# A nanobody against a Hydrogenophaga TonB family protein

The starting design was a 122-residue nanobody, modelled with its CDR3 loop and part of its framework lying along a strand of a TonB family protein from Hydrogenophaga.

Target sequence: MKAITVVAPDYPKWISKVHSGSVLIRFTINPLGLVTGVTPRPDDNPELVRLMTEALETWRFEPPLRDGKPTSVRMNLPFRFAVQ

Starting nanobody: QVQLQESGGGLVQAGGSLRLSCAASGNTSRIYEMGWYRQAPGKEREFVAGITSGGSIRYADSVKGRFTISRDNAKNTVYLQMNSLKPEDTAVYYCAVTHRYRGGVEFPLTYWGQGTQVTVSS

This is the structural model for those sequences.
């Protein structure tokens, strides 16, 4: 699996002073290399979830392969937002 | 441009041990954290363990007390010692780099290894 476009969320200093920490987000990289099914945990910080979701929806990957055929890859990954 | 090479996977009986290695090469001066992730068939890829260049360590709750991550900075290599293995640990294990991106957001997705299979039989 290779990333073509990965753009960090827009996380300005004024937001980082009041919202920081980790969110755990499920998402799928589909056979076209697009991100779908973005699903955060219910109790995670909703502002950080919003910022991360906006970025995730723009990401592009090379189509993931299994045995040479396009496939989907399911992810459940931590994203950490550090105070600036 | 970072390349990651995993090794050490294999077939082991429940209760056994394996040690995974991940060597990083290329432009390694900006690596913040190296870590291990895993994905079983039909499951999501999930975090297992990570170690920063400063030596801070994180573990997933499911592996605490059984797995130990360590780092050899001179070799740009991280190790995952897996003890007391269970069938539930069966997965492809991936090494990945967590980078700090603009604005202080940290996540792994730009640099991944190809994975090494760990199979734990009952």
């Amino acid at each position: 699996m290779k990333a073509i476009t990965v753009v960090a969320p827009d996380y300005p200093k004024w937001i980082s002073k009041v919202h920081s920490g980790s969110v755990l987000i499920r998402f799928t990289i589909n056979p076209l290399g697009l991100v779908t099914g973005v699903t955060p945990r219910p109790d995670d910080n909703p502002e950080l979830v919003r910022l991360m979701t906006e970025a995730l929806e723009t990401w592009r990957f090379e189509p993931p392969l299994r045995d040479g055929k396009p496939t989907s890859v399911r992810m459940n990954l931590p994203f950490r937002f550090a105070v600036q | 441009q970072v390349q990651l090479q995993e090794s050490g996977g294999g077939l082991v009986q429940a209760g056994g041990s394996l040690r995974l290695s991940c060597a990083a090469s290329g432009n390694t001066s900006r690596i913040y954290e190296m870590g291990w992730y895993r994905q079983a068939p039909g499951k999501e890829r999930e975090f297992v363990a990570g170690i920063t260049s400063g030596g801070s360590i994180r573990y997933a709750d499911s592996v605490k007390g059984r797995f130990t991550i360590s780092r050899d900075n001179a070799k740009n290599t991280v190790y995952l010692q897996m003890n007391s293995l269970k069938p539930e640990d069966t997965a492809v294990y991936y090494c990945a780099v967590t980078h700090r991106y603009r604005g202080g957001v940290e996540f792994p997705l730009t640099y991944w290894g190809q994975g090494t299979q760990v199979t734990v039989s009952s």

Numbering runs sequentially along each chain, without an antibody numbering scheme. All structures and binding effects were computed rather than measured.

Backbone hydrogen bonds joined the binder's R45 to target R74 and N76, its E106 to R80, and its G104 to A82. The binder's V105, F107, L109 and W112 rested on largely nonpolar target surface, while its E44 formed salt bridges with target R26 and R74. Each step tested one substitution on the incumbent, the best design up to that point.

## The CDR3 loop

Step 1. The model suggested that E106W left affinity for the target far lower than before. The binder's glutamate had met target R80 through a backbone hydrogen bond, side-chain packing and a salt bridge. With tryptophan there was no reliable pose, so the new contacts were unknown. The rigid indole ring may have been too bulky beside R80.

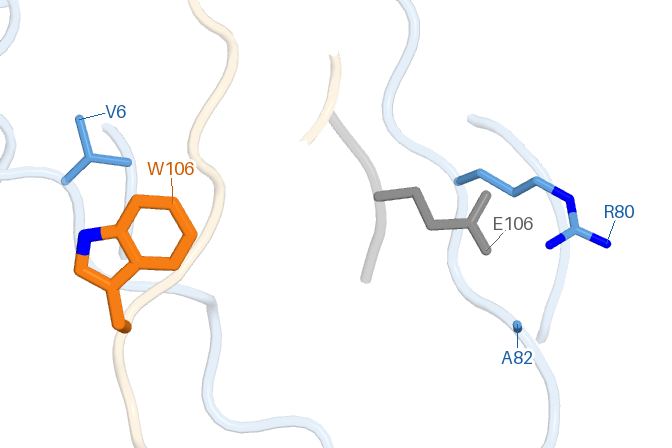
E106W laid onto the earlier pose, with the old side chain gray, the new one orange, and target V6, R80 and A82 blue. These views use one predicted model apiece and draw its polar contacts as dashes; the text follows the consensus of the predictions, so the two can differ.

Step 2. Once L109K was made, the predicted interaction was severely undermined. The leucine had sat against target W59, F61 and L77, and the lysine variant could not be placed with confidence. Burying a charge among such nonpolar groups is costly, which probably explains the loss.

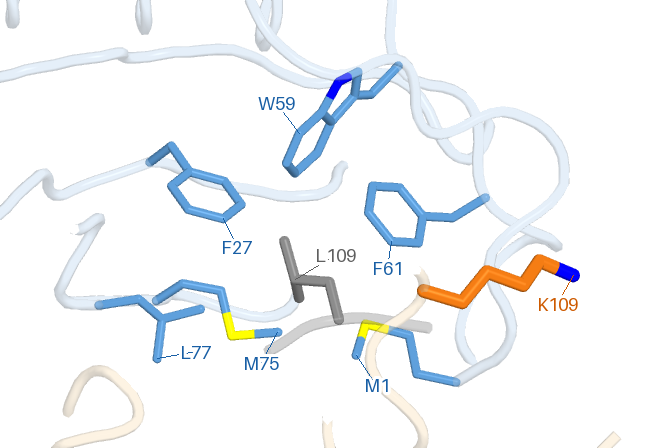
L109K superimposed on the earlier pose, near target W59, F61 and L77.

Step 3. The modelled interaction of the G104A variant lost much of the incumbent's strength. The binder's glycine had made a backbone hydrogen bond with target A82, but adding just a methyl group left the pose uncertain. Glycine can adopt backbone angles that strain other residues, and the loop may have needed those angles.

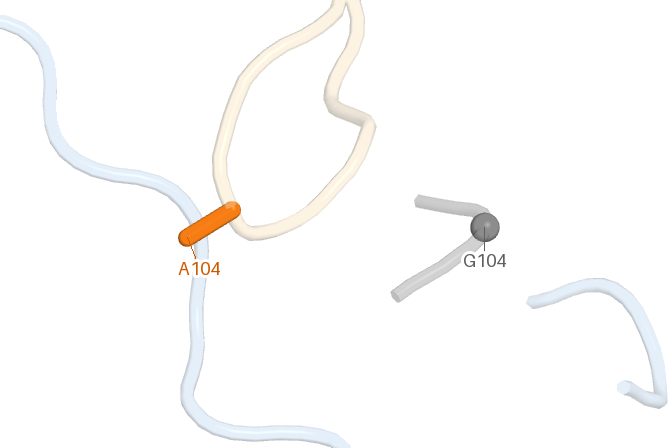
G104A laid onto the earlier pose, with no target residue close enough to be drawn.

Step 4. The G103M variant was predicted to bind far less strongly. The backbone of this neighboring glycine had hydrogen-bonded to target Q84, and methionine yielded no dependable complex. A side chain here may have crowded the target or reshaped the loop.

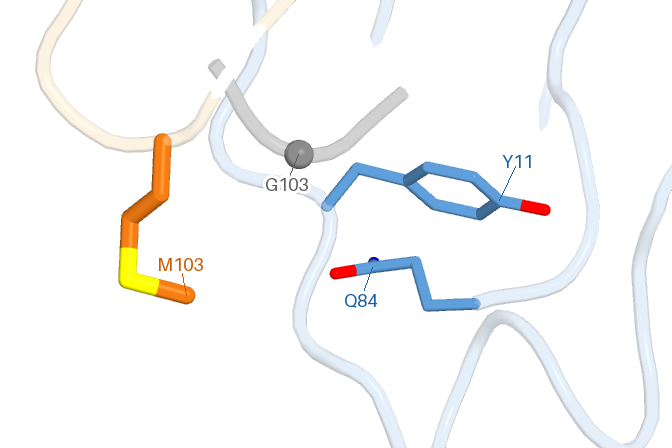
G103M overlaid on the earlier pose, beside target Y11 and Q84.

Step 5. With G104Y, the complex was expected to form much less readily. No trustworthy pose remained to show the backbone bond to target A82. Since small alanine had also fared badly, the loss of glycine seemed a likelier cause than the size of the ring.

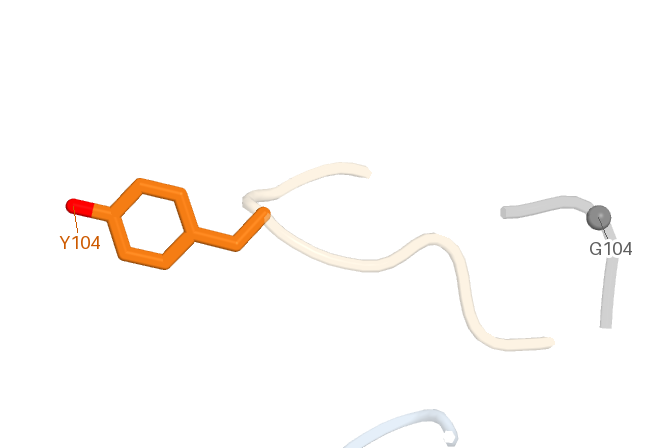
G104Y placed on the earlier pose, with no target residue near enough to show.

Step 6. The binder with G103L was a much weaker predicted hit than the incumbent. Leucine, like methionine, left the placement unresolved where glycine had bonded to target Q84. Branched or unbranched, a sizeable nonpolar group apparently did not suit this part of the loop.

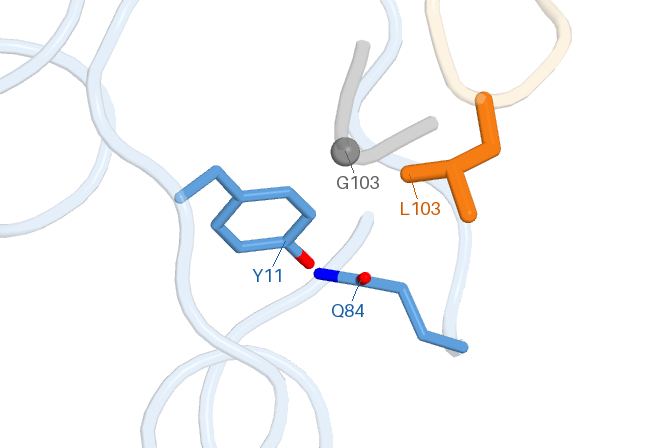
G103L superimposed on the earlier pose, near target Y11 and Q84.

Step 7. The model suggested that L109V raised affinity, and this variant became the incumbent. Valine kept leucine's contacts with target W59 and F61 but gave up L77, while the binder's framework residue W112 gained contact with target M75. Unlike lysine, valine preserved the nonpolar character of the patch, and its shorter side chain may have let the neighboring framework settle closer.

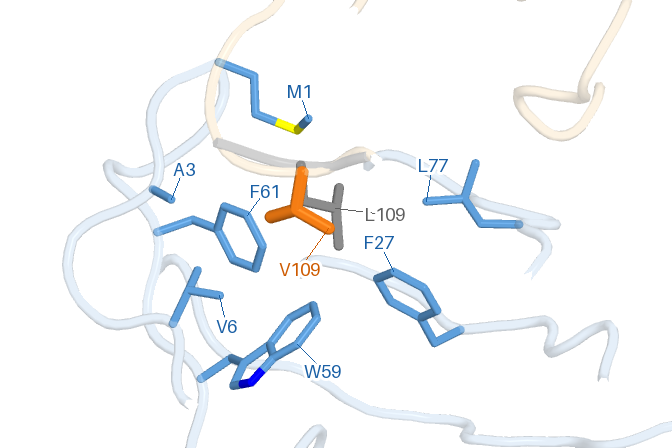
L109V among target residues including V6, W59, F61 and L77.

Step 8. Once G104V was made in the new incumbent, the computed interaction was greatly weakened. Glycine's backbone link to target A82 gave way to an uncertain pose. Valine branches right beside the backbone and restricts its angles, which fitted the idea that this position needed conformational freedom.

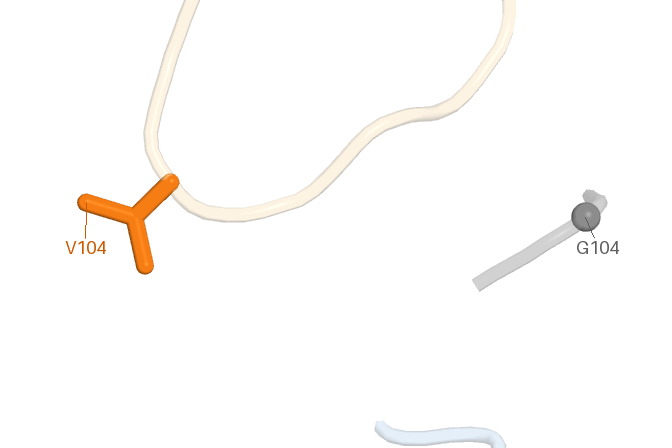
G104V laid onto the earlier pose, with no target residue within drawing range.

## Around target R80

Step 9. The modelled interaction of the E106L variant gained strength over the incumbent, so it was carried forward together with L109V. Leucine lost the salt bridge to target R80 but retained both the backbone hydrogen bond and the packing. Arginine has a nonpolar stem beneath its charged tip, and leucine may have covered that stem well without tryptophan's bulk. The salt bridge from this position was evidently dispensable in the model.

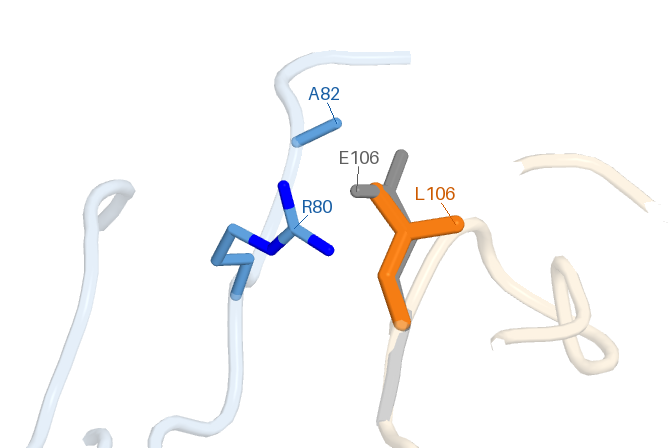
E106L beside target R80 and A82.

Step 10. The R58K variant was predicted to bind much less strongly. In the incumbent, the binder's R58 in CDR2 lay against target R80, although both are positive. Lysine kept the charge, yet gave no convincing pose. The flat guanidinium groups of two arginines can stack despite their like charges, and lysine may have been unable to reproduce such a fit.

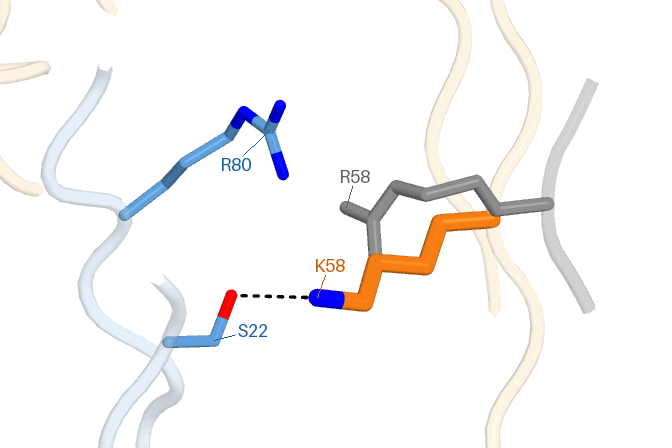
R58K with target S22 and R80.

Step 11. With E33S, the complex was expected to form far less readily. The binder's E33 in CDR1 had formed a salt bridge with target R80, and the short, neutral serine left the binding mode in doubt. With E106 already replaced, E33 plausibly supplied the negative charge needed to balance the two neighboring arginines.

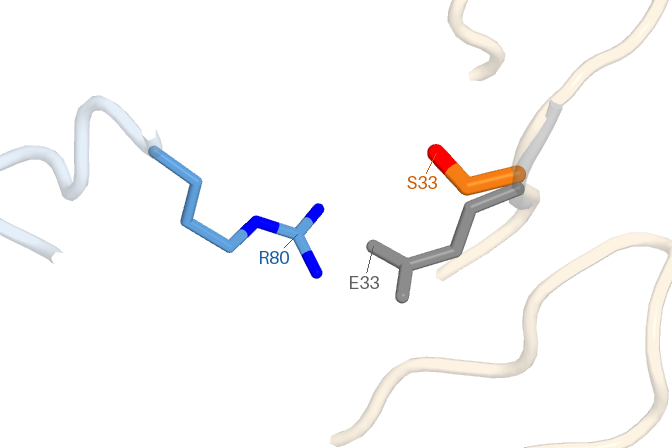
E33S overlaid on the earlier pose, near target R80.

## The tip of CDR3

Step 12. The binder with G104S was a far weaker predicted hit than the incumbent. Where glycine had bonded to the backbone of target A82, serine produced no well-defined complex. A small polar residue thus did no better than the nonpolar and aromatic ones, again pointing to backbone shape.

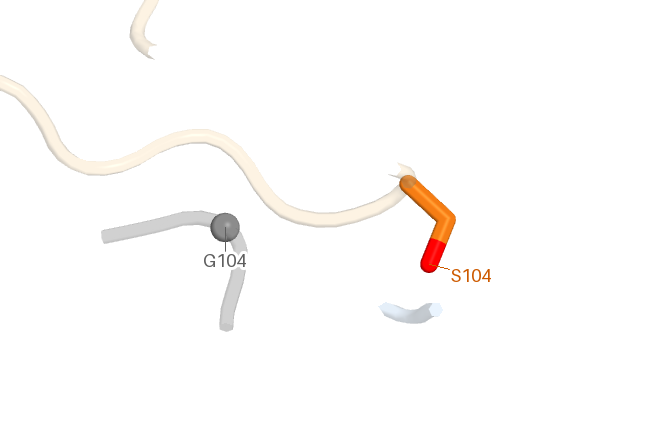
G104S superimposed on the earlier pose, with no target residue close enough to appear.

Step 13. The model suggested that R102M lowered affinity sharply. The binder's arginine had only grazed target A8 and P9, and methionine brushed A8 alone. So small a change in contacts did not explain so large a loss.

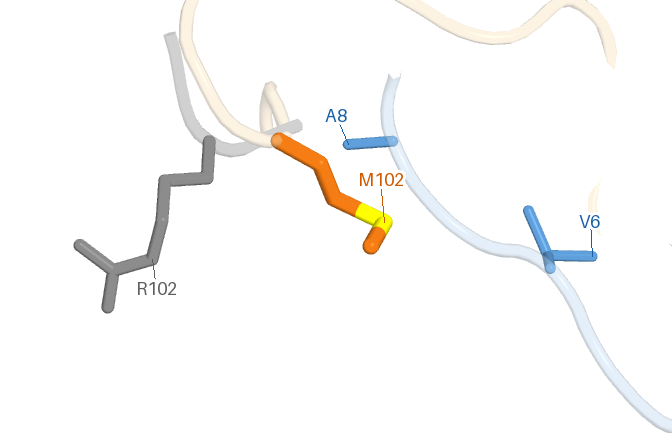
R102M near target V6 and A8.

## The CDR2 and CDR3 side chains along the target strand

Step 14. Once L106S was made, the predicted interaction was weakened. Serine kept the backbone hydrogen bond to target R80 but lost the packing against it, and the binder's W112 lost contact with target M75. With serine apparently too small and tryptophan too large, the position seemed to suit a medium-sized side chain able to lie along the arginine.

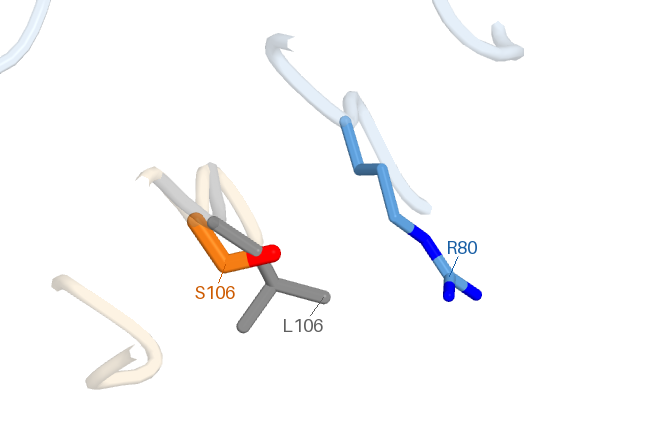
L106S next to target R80.

Step 15. The modelled interaction of the R58Y variant lost a great deal of strength against the incumbent. Tyrosine still rested on target R80 and removed the pairing of like charges. Elsewhere, however, the binder's Q39 lost its hydrogen bond to the backbone of target R74, and its W112 lost contact with target L77. These distant losses suggested that the ring had shifted how the whole nanobody sat.

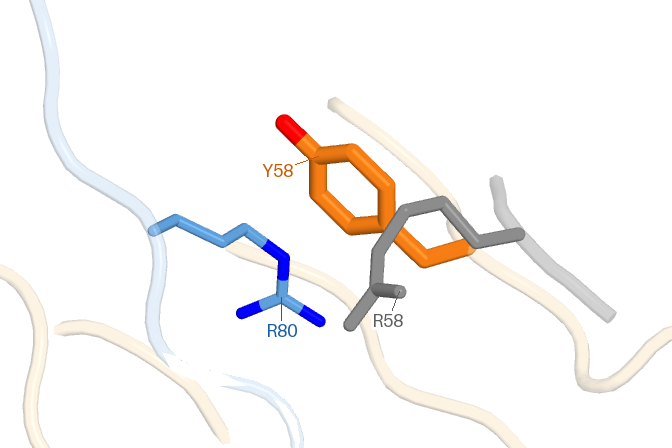
R58Y beside target R80.

Step 16. The R58W variant was predicted to bind far less strongly. Arginine had packed against target R80, whereas tryptophan made only glancing contact. Neither another positive residue nor an aromatic ring had served in its place, so arginine's particular reach and shape probably mattered.

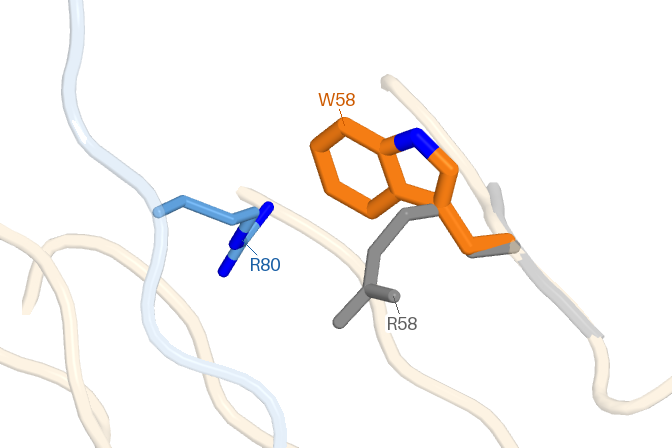
R58W with target R80.

## The CDR3 backbone near target Y11

Step 17. With G103P, the complex was expected to form much less readily. Glycine's backbone had bonded to target Q84, and the proline variant had no reliable placement. Proline locks the backbone and lacks an amide hydrogen. Taken with methionine and leucine, the result suggested a need for glycine's small size or flexibility.

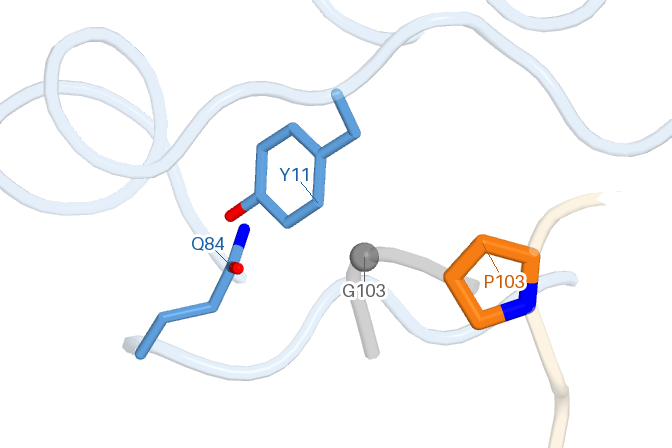
G103P laid onto the earlier pose, near target Y11 and Q84.

Step 18. The binder with V105P was a much weaker predicted hit than the incumbent. Valine had nestled against target P9, Y11 and F81, while proline left the pose undetermined. Although also nonpolar, proline may have distorted the chain between binder residues 104 and 106, both of which paired with the target's backbone.

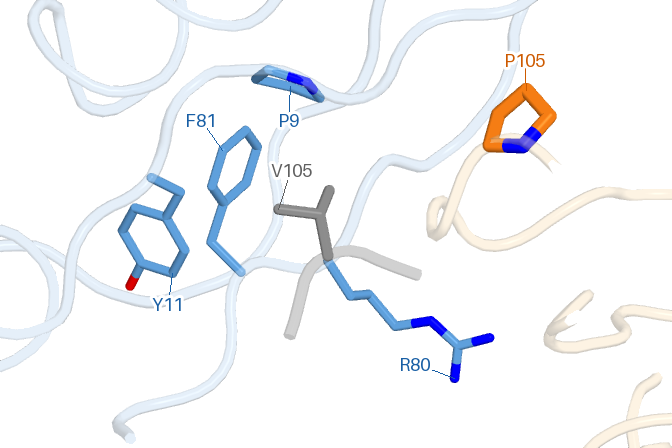
V105P overlaid on the earlier pose, among target P9, Y11, R80 and F81.

## The resulting interface

The best design overall carried E106L/L109V. It was predicted to bind far better than the starting nanobody, and its interface was modelled with confidence.

Final nanobody: QVQLQESGGGLVQAGGSLRLSCAASGNTSRIYEMGWYRQAPGKEREFVAGITSGGSIRYADSVKGRFTISRDNAKNTVYLQMNSLKPEDTAVYYCAVTHRYRGGVLFPVTYWGQGTQVTVSS

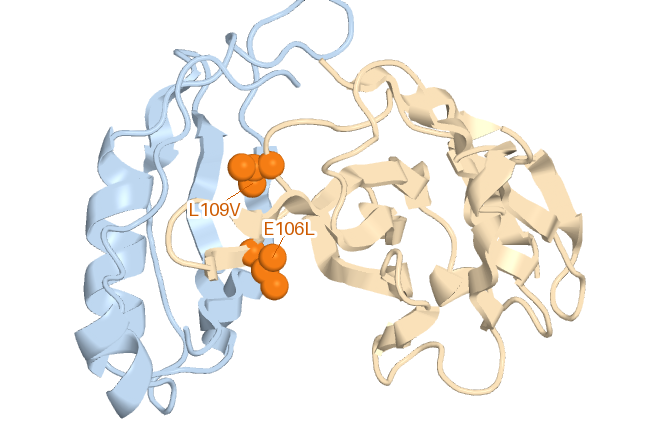
The whole final complex, with the target pale blue, the binder pale orange, and the side chains changed by E106L/L109V as orange spheres.

## What the target wants from a binder

The predictions favored a binder that paired its backbone with the target strand, through R45 at target R74 and N76, L106 at R80, and G104 at A82. Glycine was preferred at binder positions 103 and 104 over every replacement tried.

On the nonpolar surface, they favored valine at binder position 105, against target P9, Y11 and F81, and at 109, against V6 and W59. The binder's F107 and W112 added packing and its E44 bridged to target R26 and R74, though none of these three was varied.

Around target R80, the preferred binder residues were a medium-sized nonpolar leucine at 106, an acidic glutamate at 33 and an arginine at 58. The predictions argued against tryptophan or serine at 106, lysine at 109, proline at 105, serine at 33, and lysine or aromatic rings at 58. They also favored keeping R102 over methionine, despite how little it touched the target.